# Refining a nanobody against a Roadblock/LAMTOR2 domain protein

The target was a Roadblock/LAMTOR2 domain-containing protein from Steroidobacteraceae.

Target sequence: MATPSPFKPAAVEAAQRHLEAFALGNSDVALTVLTSGDGFEIAAYPAKGPVTARVAAMSSSMQALAQALTREAGLGRNRSLIVETDTGSAIVLDLDDTLPRTSLAVIASNRELLGKLIWASRNLCKQLEKTLGQ

Starting nanobody, numbered sequentially: QVQLQESGGGLVQAGGSLRLSCAASGNTSGIFIMGWYRQAPGKEREFVAGIVPSGLTGYADSVKGRFTISRDNAKNTVYLQMNSLKPEDTAVYYCAVRSWSSSGPLSIKEYWGQGTQVTVSS

Modelled complex:
């Protein structure tokens, strides 16, 4: 079954390669999912499937609530959402608003400092923005 | 479950080469990274090289240009070709894989080999 995507197949393949490179460079990362505004998985590491689909759906719902909160508080556009736990972190980042609505979810164990993971995840977003903006 | 069988370690003179092998068996369908780590005495284990099923590779800066990771998908085997070896490459080298289960809650398992000693003499 074909997954609808606002991006050309070549851009999606390049995005997938970026997700793979990110996992190779960040051993604490268990899962990443690049998701469209309609909730479809654009790319996923290690692969699209039931787990990554559930993470995409949950992260989309969490982003919607975060956006409602920031709007109510007059804080402007939500850029990121970070859930820190005793054993790991979930980070949801919105990509640049010049693209069709797109977000990145990163699930990682907490072996390294959270700040390093956030920094690495933001760099991945910049790479994805360049790839998908072409 | 995944079982790993390593081979290829040993003693070699500086400037020499060795090729490590790691064969994975058992339930290998979920493996999404295979790689090599090393640990020198008194130091923490460090990443050396990794490869994903698509063939994309990654290397630690200290070995880039000297070491090459490759795989044989039919045999579920990963190789580490180590060239231009230096005394600081002396360590126990571990094969490691990470495997994904697509059923139920997220489940990622790490499997490690027993390690193989690589000693580089000057």
């Amino acid at each position: 079954m074909a997954t609808p995507s606002p991006f050309k197949p070549a851009a999606v393949e390049a995005a997938q390669r970026h997700l793979e490179a990110f996992a190779l460079g960040n051993s604490d990362v268990a899962l990443t999912v690049l998701t469209s505004g309609d909730g479809f998985e654009i790319a996923a590491y290690p692969a699209k499937g039931p787990v990554t689909a559930r993470v995409a759906a949950m992260s989309s719902s969490m982003q919607a609530l975060a956006q409602a909160l920031t709007r109510e508080a007059g804080l402007g556009r939500n850029r990121s959402l970070i859930v820190e736990t005793d054993t790991g972190s979930a980070i949801v980042l919105d990509l640049d608003d010049t693209l069709p609505r797109t977000s990145l979810a990163v699930i990682a164990s907490n072996r390294e400092l959270l700040g390093k993971l956030i920094w690495a995840s933001r760099n991945l977003c910049k790479q994805l923005e360049k790839t998908l903006g072409q | 479950q995944v079982q790993l069988q390593e081979s290829g370690g040993g003693l070699v003179q500086a400037g020499g080469s060795l090729r490590l092998s790691c064969a994975a068996s058992g339930n290998t369908s979920g493996i999404f990274i295979m790689g090599w780590y090393r640990q020198a005495p008194g130091k923490e284990r460090e990443f050396v090289a990794g490869i994903v099923p698509s063939g994309l590779t990654g290397y630690a800066d200290s070995v880039k240009g000297r070491f090459t990771i490759s795989r044989d998908n039919a045999k579920n085997t990963v190789y580490l070709q180590m060239n231009s070896l230096k005394p600081e490459d002396t360590a126990v080298y571990y094969c490691a894989v990470r495997s994904w289960s697509s059923s139920g809650p997220l489940s990622i398992k790490e499997y490690w080999g027993q390690g193989t000693q690589v000693t580089v003499s000057s």

All structures and changes in binding described here were computed, and none was measured.

1. The first candidate put glycine in place of Ser54 and lysine in place of Leu56 in CDR2, plus serine in place of Gly104 in CDR3. Ser54 had hydrogen-bonded to target Glu20, Leu56 had rested against Glu20, Ala21 and Leu24 on the same helix, and Gly104 had grazed target Val51 and Arg54. It was predicted to underperform the parent sequence. No reliable bound structure emerged, perhaps because polar and hydrophobic contacts were disturbed together.

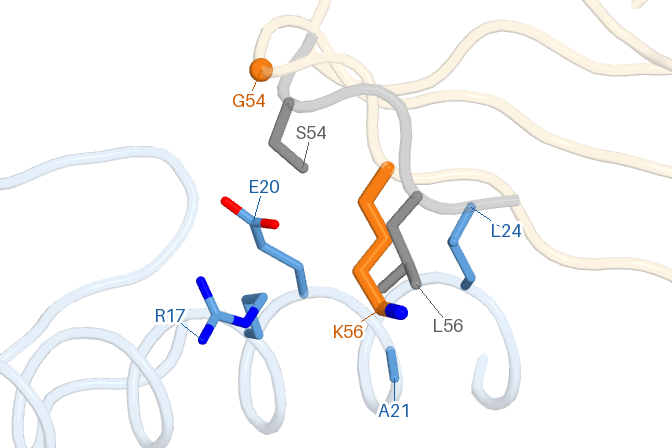
Lysine in place of Leu56 and glycine in place of Ser54 near target Glu20, Ala21 and Leu24, with old side chains gray, new ones orange and target residues blue. Only one of the repeated predictions is pictured each time, with dashes for its possible hydrogen bonds; the text goes by what most predictions agree on, which may be fewer bonds.

2. Next came lysine in place of Ile51, valine in place of Gly58 and leucine in place of Trp100. The first two positions had brushed target Leu24, while Trp100, in CDR3, had covered target Leu31 and Pro46. Computed against the parent sequence, the outcome was negative for binding. The nanobody's placement was uncertain, and no single substitution could be blamed.

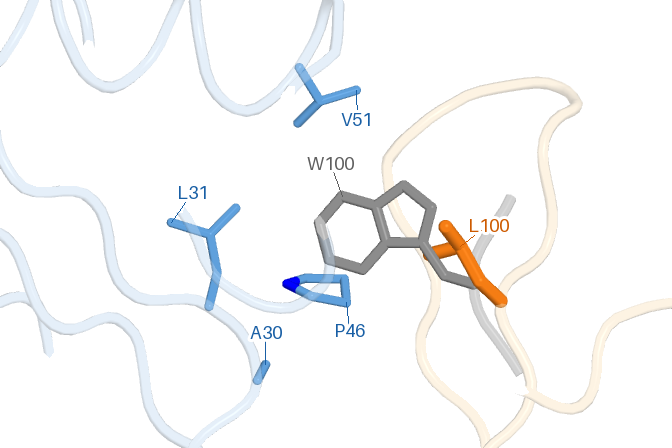
Leucine in place of Trp100, with target Leu31 and Pro46.

3. This candidate had glycine in place of Val52, which had leaned on target Glu20 and Leu24, and glutamate in place of Gly58, at the edge of Leu24. The pair hindered predicted binding, leaving no dependable pose. Removing nonpolar bulk and adding charge may both have suited this greasy spot poorly.

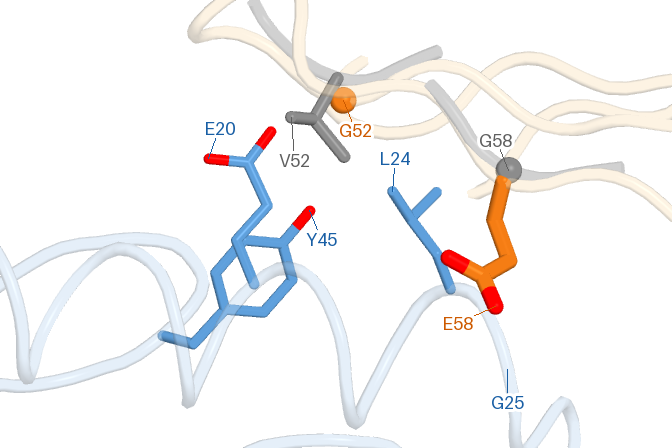
Glycine in place of Val52 and glutamate in place of Gly58, near target Glu20 and Leu24.

4. Valine went in place of Phe32 in CDR1, and leucine in place of Arg98 in CDR3. Phe32 had lain against target Tyr45 and Pro46, and Arg98 had hydrogen-bonded to the backbone of target Ser27 and Val29. The candidate fell short of the parent sequence in the prediction, without a settled pose. Valine offers less surface than phenylalanine, and leucine's side chain cannot donate hydrogen bonds; either might have mattered.

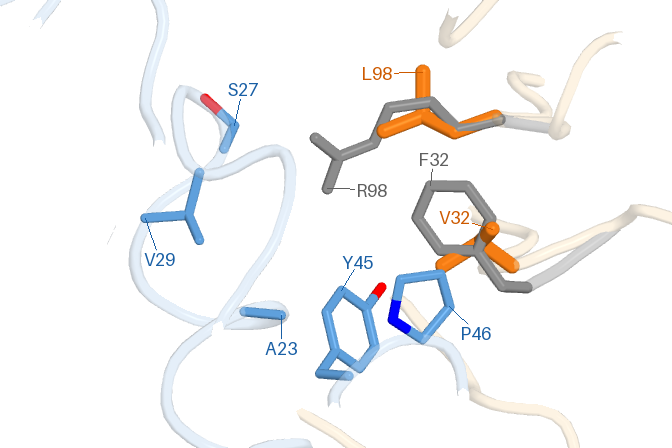
Leucine in place of Arg98 and valine in place of Phe32, overlaid on the parent's pose near target Ser27, Val29, Tyr45 and Pro46.

5. Histidine in place of Val52 was tried alone, again altering the contact with target Glu20 and Leu24. The computed effect on binding was negative, and the complex was poorly defined. Together with the glycine candidate, this suggested a site suited to a compact hydrophobic side chain.

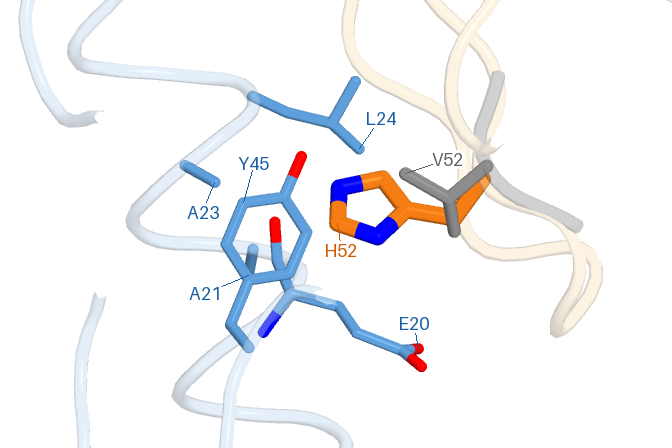
Histidine in place of Val52, overlaid on the parent's pose beside target Glu20 and Leu24.

6. Methionine went in place of Gly50, a CDR2 residue just within reach of target Leu24. For this nanobody, that was expected to hinder binding. No convincing pose resulted, possibly because there was little room for a side chain.

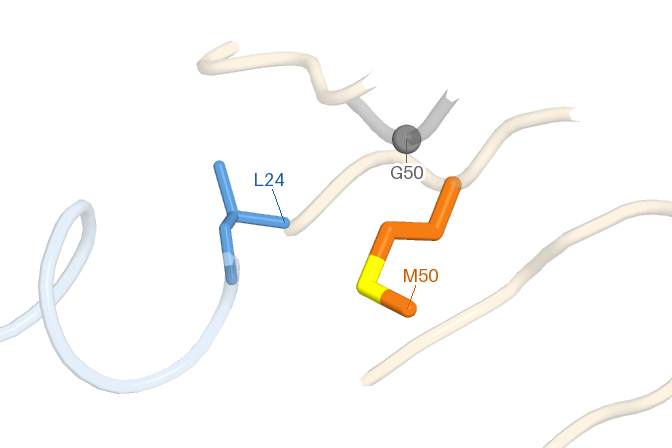
Methionine in place of Gly50, with target Leu24.

7. Aspartate in place of Ile33 was paired with glutamate in place of Gly104. Ile33, in CDR1, had nestled against target Ala23, Leu24 and Tyr45, while Gly104 had skimmed target Val51 and Arg54. The candidate was modelled as underperforming the parent sequence, with no clear docking position. Burying a charge at position 33 could be costly, although that substitution was not isolated.

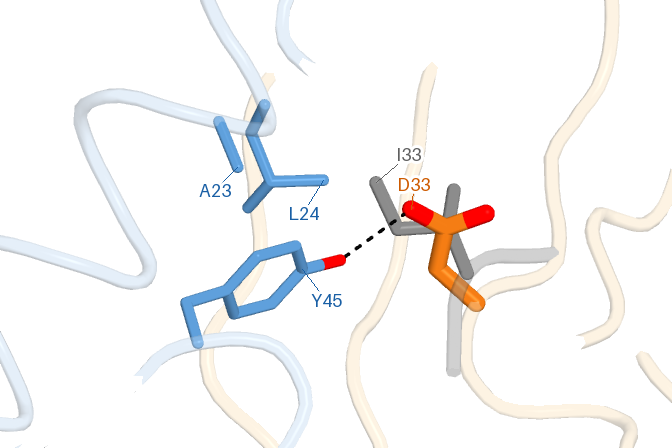
Aspartate in place of Ile33, facing target Ala23, Leu24 and Tyr45.

8. Methionine in place of Arg98 changed only the residue bonded to the backbone of target Ser27 and Val29. The computed outcome was negative for binding, and the pose was unresolved. Methionine is long and flexible too, so arginine's hydrogen-bonding tip was probably what counted.

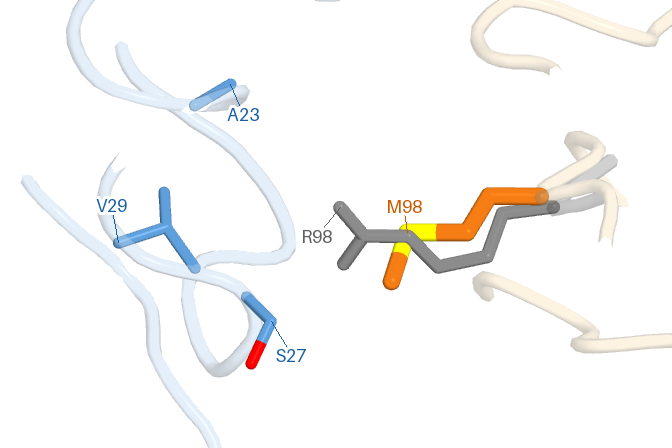
Methionine in place of Arg98, overlaid on the parent's pose near target Ala23, Ser27 and Val29.

9. This candidate carried aspartate in place of Gly50, near target Leu24, and isoleucine in place of Leu106, a CDR3 residue touching target Leu31 and Val51. These hindered predicted binding and gave no trustworthy complex. Crowding at position 50 would also fit the methionine result, though isoleucine's different branching may have contributed.

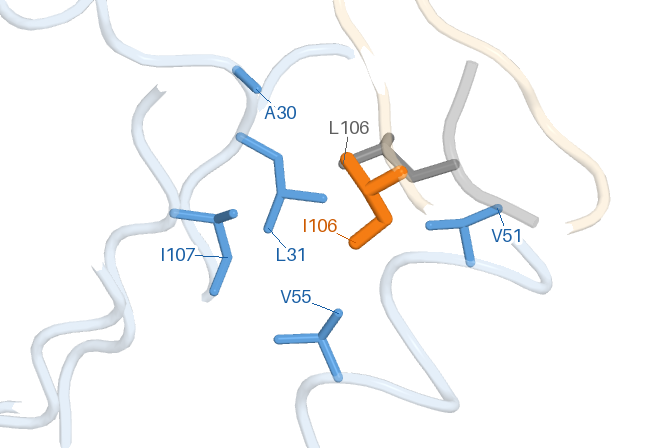
Isoleucine in place of Leu106, near target Ala30, Leu31 and Val51.

10. Arginine went in place of Ile33, threonine in place of Ser54 and lysine in place of Arg98. The originals had met, respectively, the target's patch around Leu24, its Glu20 and its loop at Ser27. The candidate was predicted to trail the parent sequence, and its pose was doubtful. Arginine brought charge to a nonpolar patch, and lysine lacks arginine's forked hydrogen-bonding group, but their effects were inseparable.

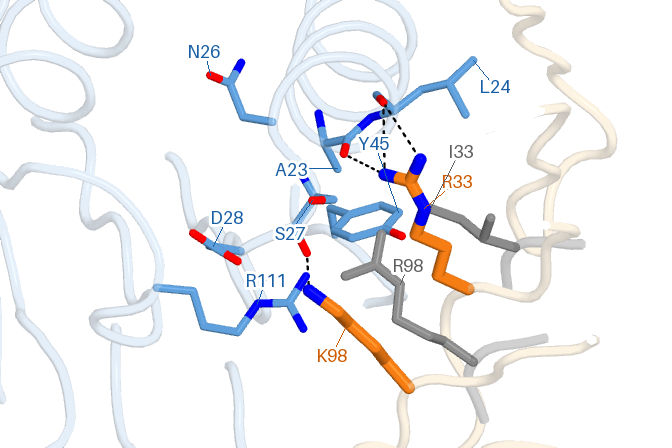
Lysine in place of Arg98 and arginine in place of Ile33, near target Ala23, Leu24, Ser27 and Tyr45.

11. Leucine in place of Ile33, against target Ala23, Leu24 and Tyr45, came with isoleucine in place of Ser54, the partner of target Glu20. Computed binding moved in the negative direction, with no stable placement. Leucine kept position 33 hydrophobic, so either its shape or the missing serine hydroxyl could have been responsible.

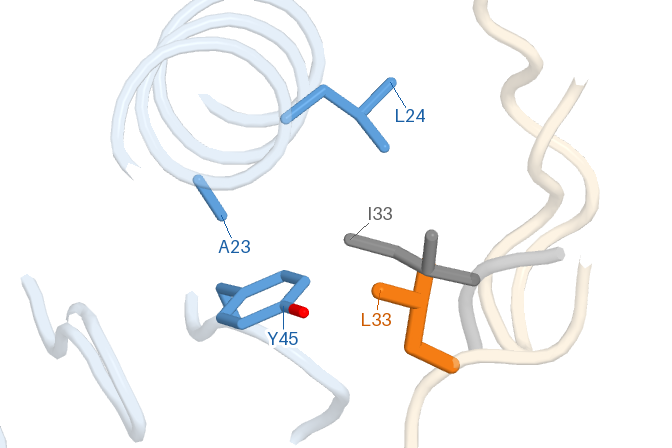
Leucine in place of Ile33, with target Ala23, Leu24 and Tyr45.

12. Leucine in place of Trp100, the residue spanning target Leu31 and Pro46, returned on its own. It helped predicted binding greatly, and this candidate became the parent sequence. Leu100 touched only Pro46, so the contacts did not explain the gain; a smaller side chain may have let CDR3 seat better. In hindsight, the second candidate probably suffered from its substitutions at positions 51 and 58.

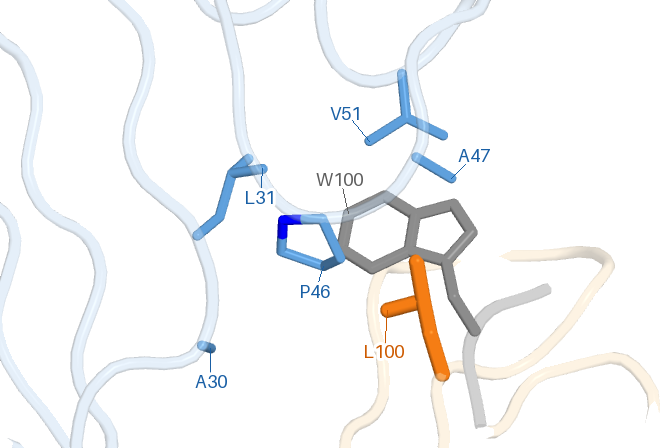
Leucine in place of Trp100, near target Leu31, Pro46 and Val51.

13. Lysine went in place of Pro53, a CDR2 residue that had lightly touched target Tyr45. In the prediction, the candidate performed like the parent sequence, and it was not kept. Lys53 made no lasting contact with the target, suggesting a tolerant, peripheral position.

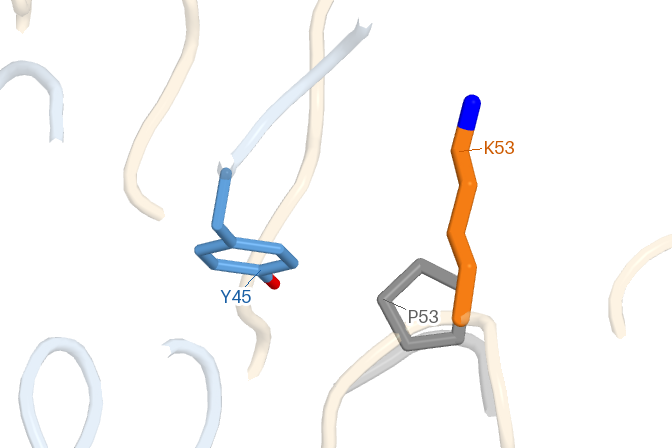
Lysine in place of Pro53, with target Tyr45.

14. Valine in place of Leu56 was combined with phenylalanine in place of Leu106. In the parent sequence, Leu56 had contacted target Glu20, Ala21 and Leu24, and Leu106 had contacted target Leu31. The computed outcome was positive for binding, and both substitutions were carried forward. Val56 traded Leu24 for target Arg17, while Phe106 spread across target Ala30, Leu31 and Val51. That broader hydrophobic coverage may have helped, despite the loss of a hydrogen bond that Arg98 had by then formed with the target's Ala23 backbone.

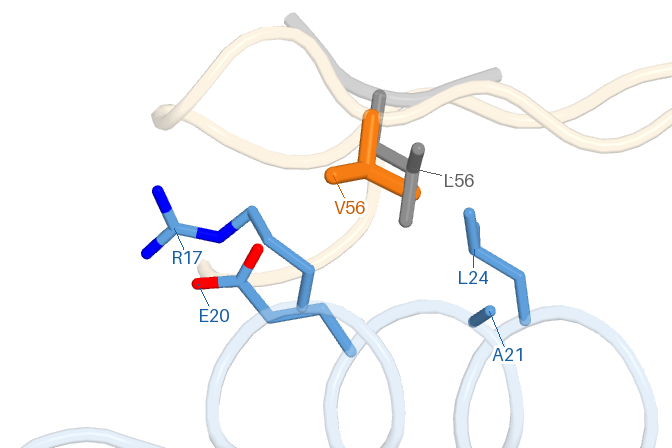
Valine in place of Leu56, beside target Arg17, Glu20, Ala21 and Leu24.

15. Valine went in place of Ile51, on the fringe of target Leu24, and asparagine in place of Phe106, which had covered target Ala30, Leu31 and Val51. The pair hindered predicted binding severely and was dropped. Position 51 kept its glancing contact, but Asn106 only grazed the target's Val51. The nanobody's Phe32 also lost a backbone hydrogen bond to target Tyr45, and its Val52 lost contact with that tyrosine. Putting a small polar residue on the hydrophobic patch seemed the likelier cause.

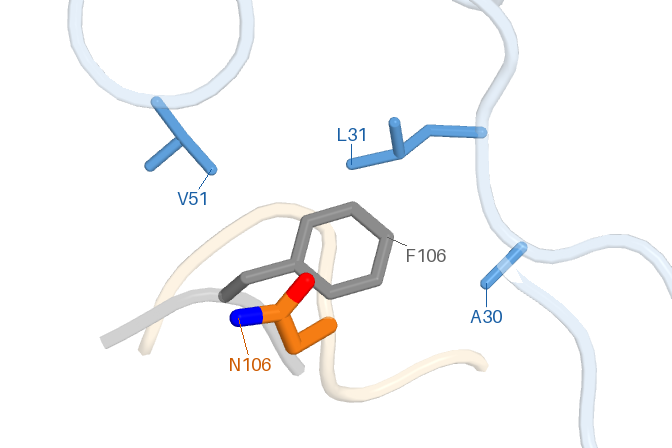
Asparagine in place of Phe106, near target Ala30, Leu31 and Val51.

16. This candidate had arginine in place of Pro53, valine in place of Ile108 and phenylalanine in place of Glu110. Pro53 had brushed target Tyr45; in CDR3, Ile108 had rested on target Ala30, and Glu110 had lacked a regular partner. It was predicted to outperform the parent sequence and was kept. Arg53 made no consistent contact, Val108 stayed on Ala30, and Phe110 settled against target Ser27. The nanobody's Ile33 regained target Tyr45, and Arg98 exchanged its backbone bond to target Val29 for one to Ala23. The added aromatic contact plausibly helped, but was never tested alone.

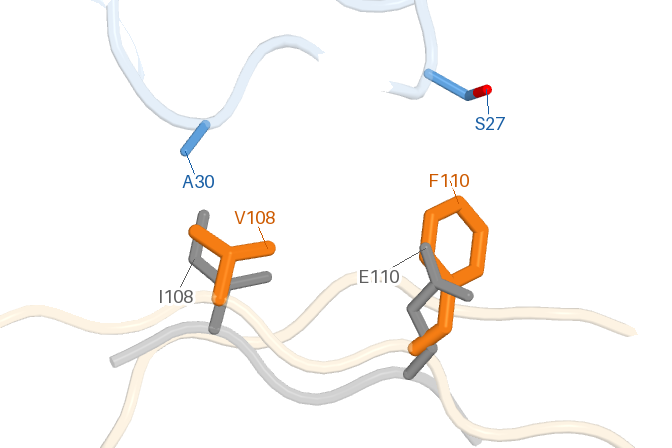
Valine in place of Ile108 and phenylalanine in place of Glu110, with target Ser27 and Ala30.

That last candidate was the best overall, with a confidently modelled interface and far better predicted binding than the start. It carried Arg53, Val56, Leu100, Phe106, Val108 and Phe110.

Final nanobody: QVQLQESGGGLVQAGGSLRLSCAASGNTSGIFIMGWYRQAPGKEREFVAGIVRSGVTGYADSVKGRFTISRDNAKNTVYLQMNSLKPEDTAVYYCAVRSLSSSGPFSVKFYWGQGTQVTVSS

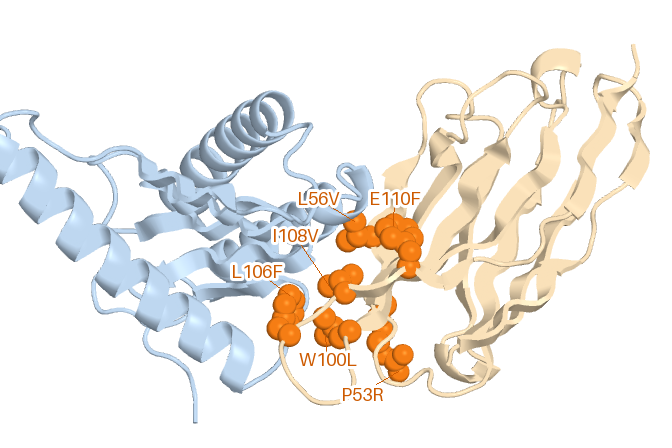
The final complex, with the target pale blue, the nanobody pale orange and the substituted side chains as orange spheres.

The predictions favored a mostly hydrophobic interface with a few polar anchors. Against the target helix from Glu20 to Leu24, they favored compact, branched side chains at nanobody positions 33, 52 and 56, with Ser54 hydrogen-bonding to Glu20. Phe32 covered target Tyr45 and Pro46 and bonded to Tyr45 through its backbone. Arg98, reaching the target backbone at Ala23, was preferred in every comparison.

Elsewhere in CDR3, the clearest preference was leucine over tryptophan at position 100, beside target Pro46. The favored combinations also placed an aromatic ring at 106 over target Leu31 and Val51, a small hydrophobic residue at 108 on Ala30, and phenylalanine at 110 against Ser27.

The predictions argued against replacing Arg98, putting histidine at 52 or adding a side chain at Gly50. On weaker evidence from combined substitutions, they also disfavored charge at 33, changes to Ser54 or Gly58, and a small polar residue at 106.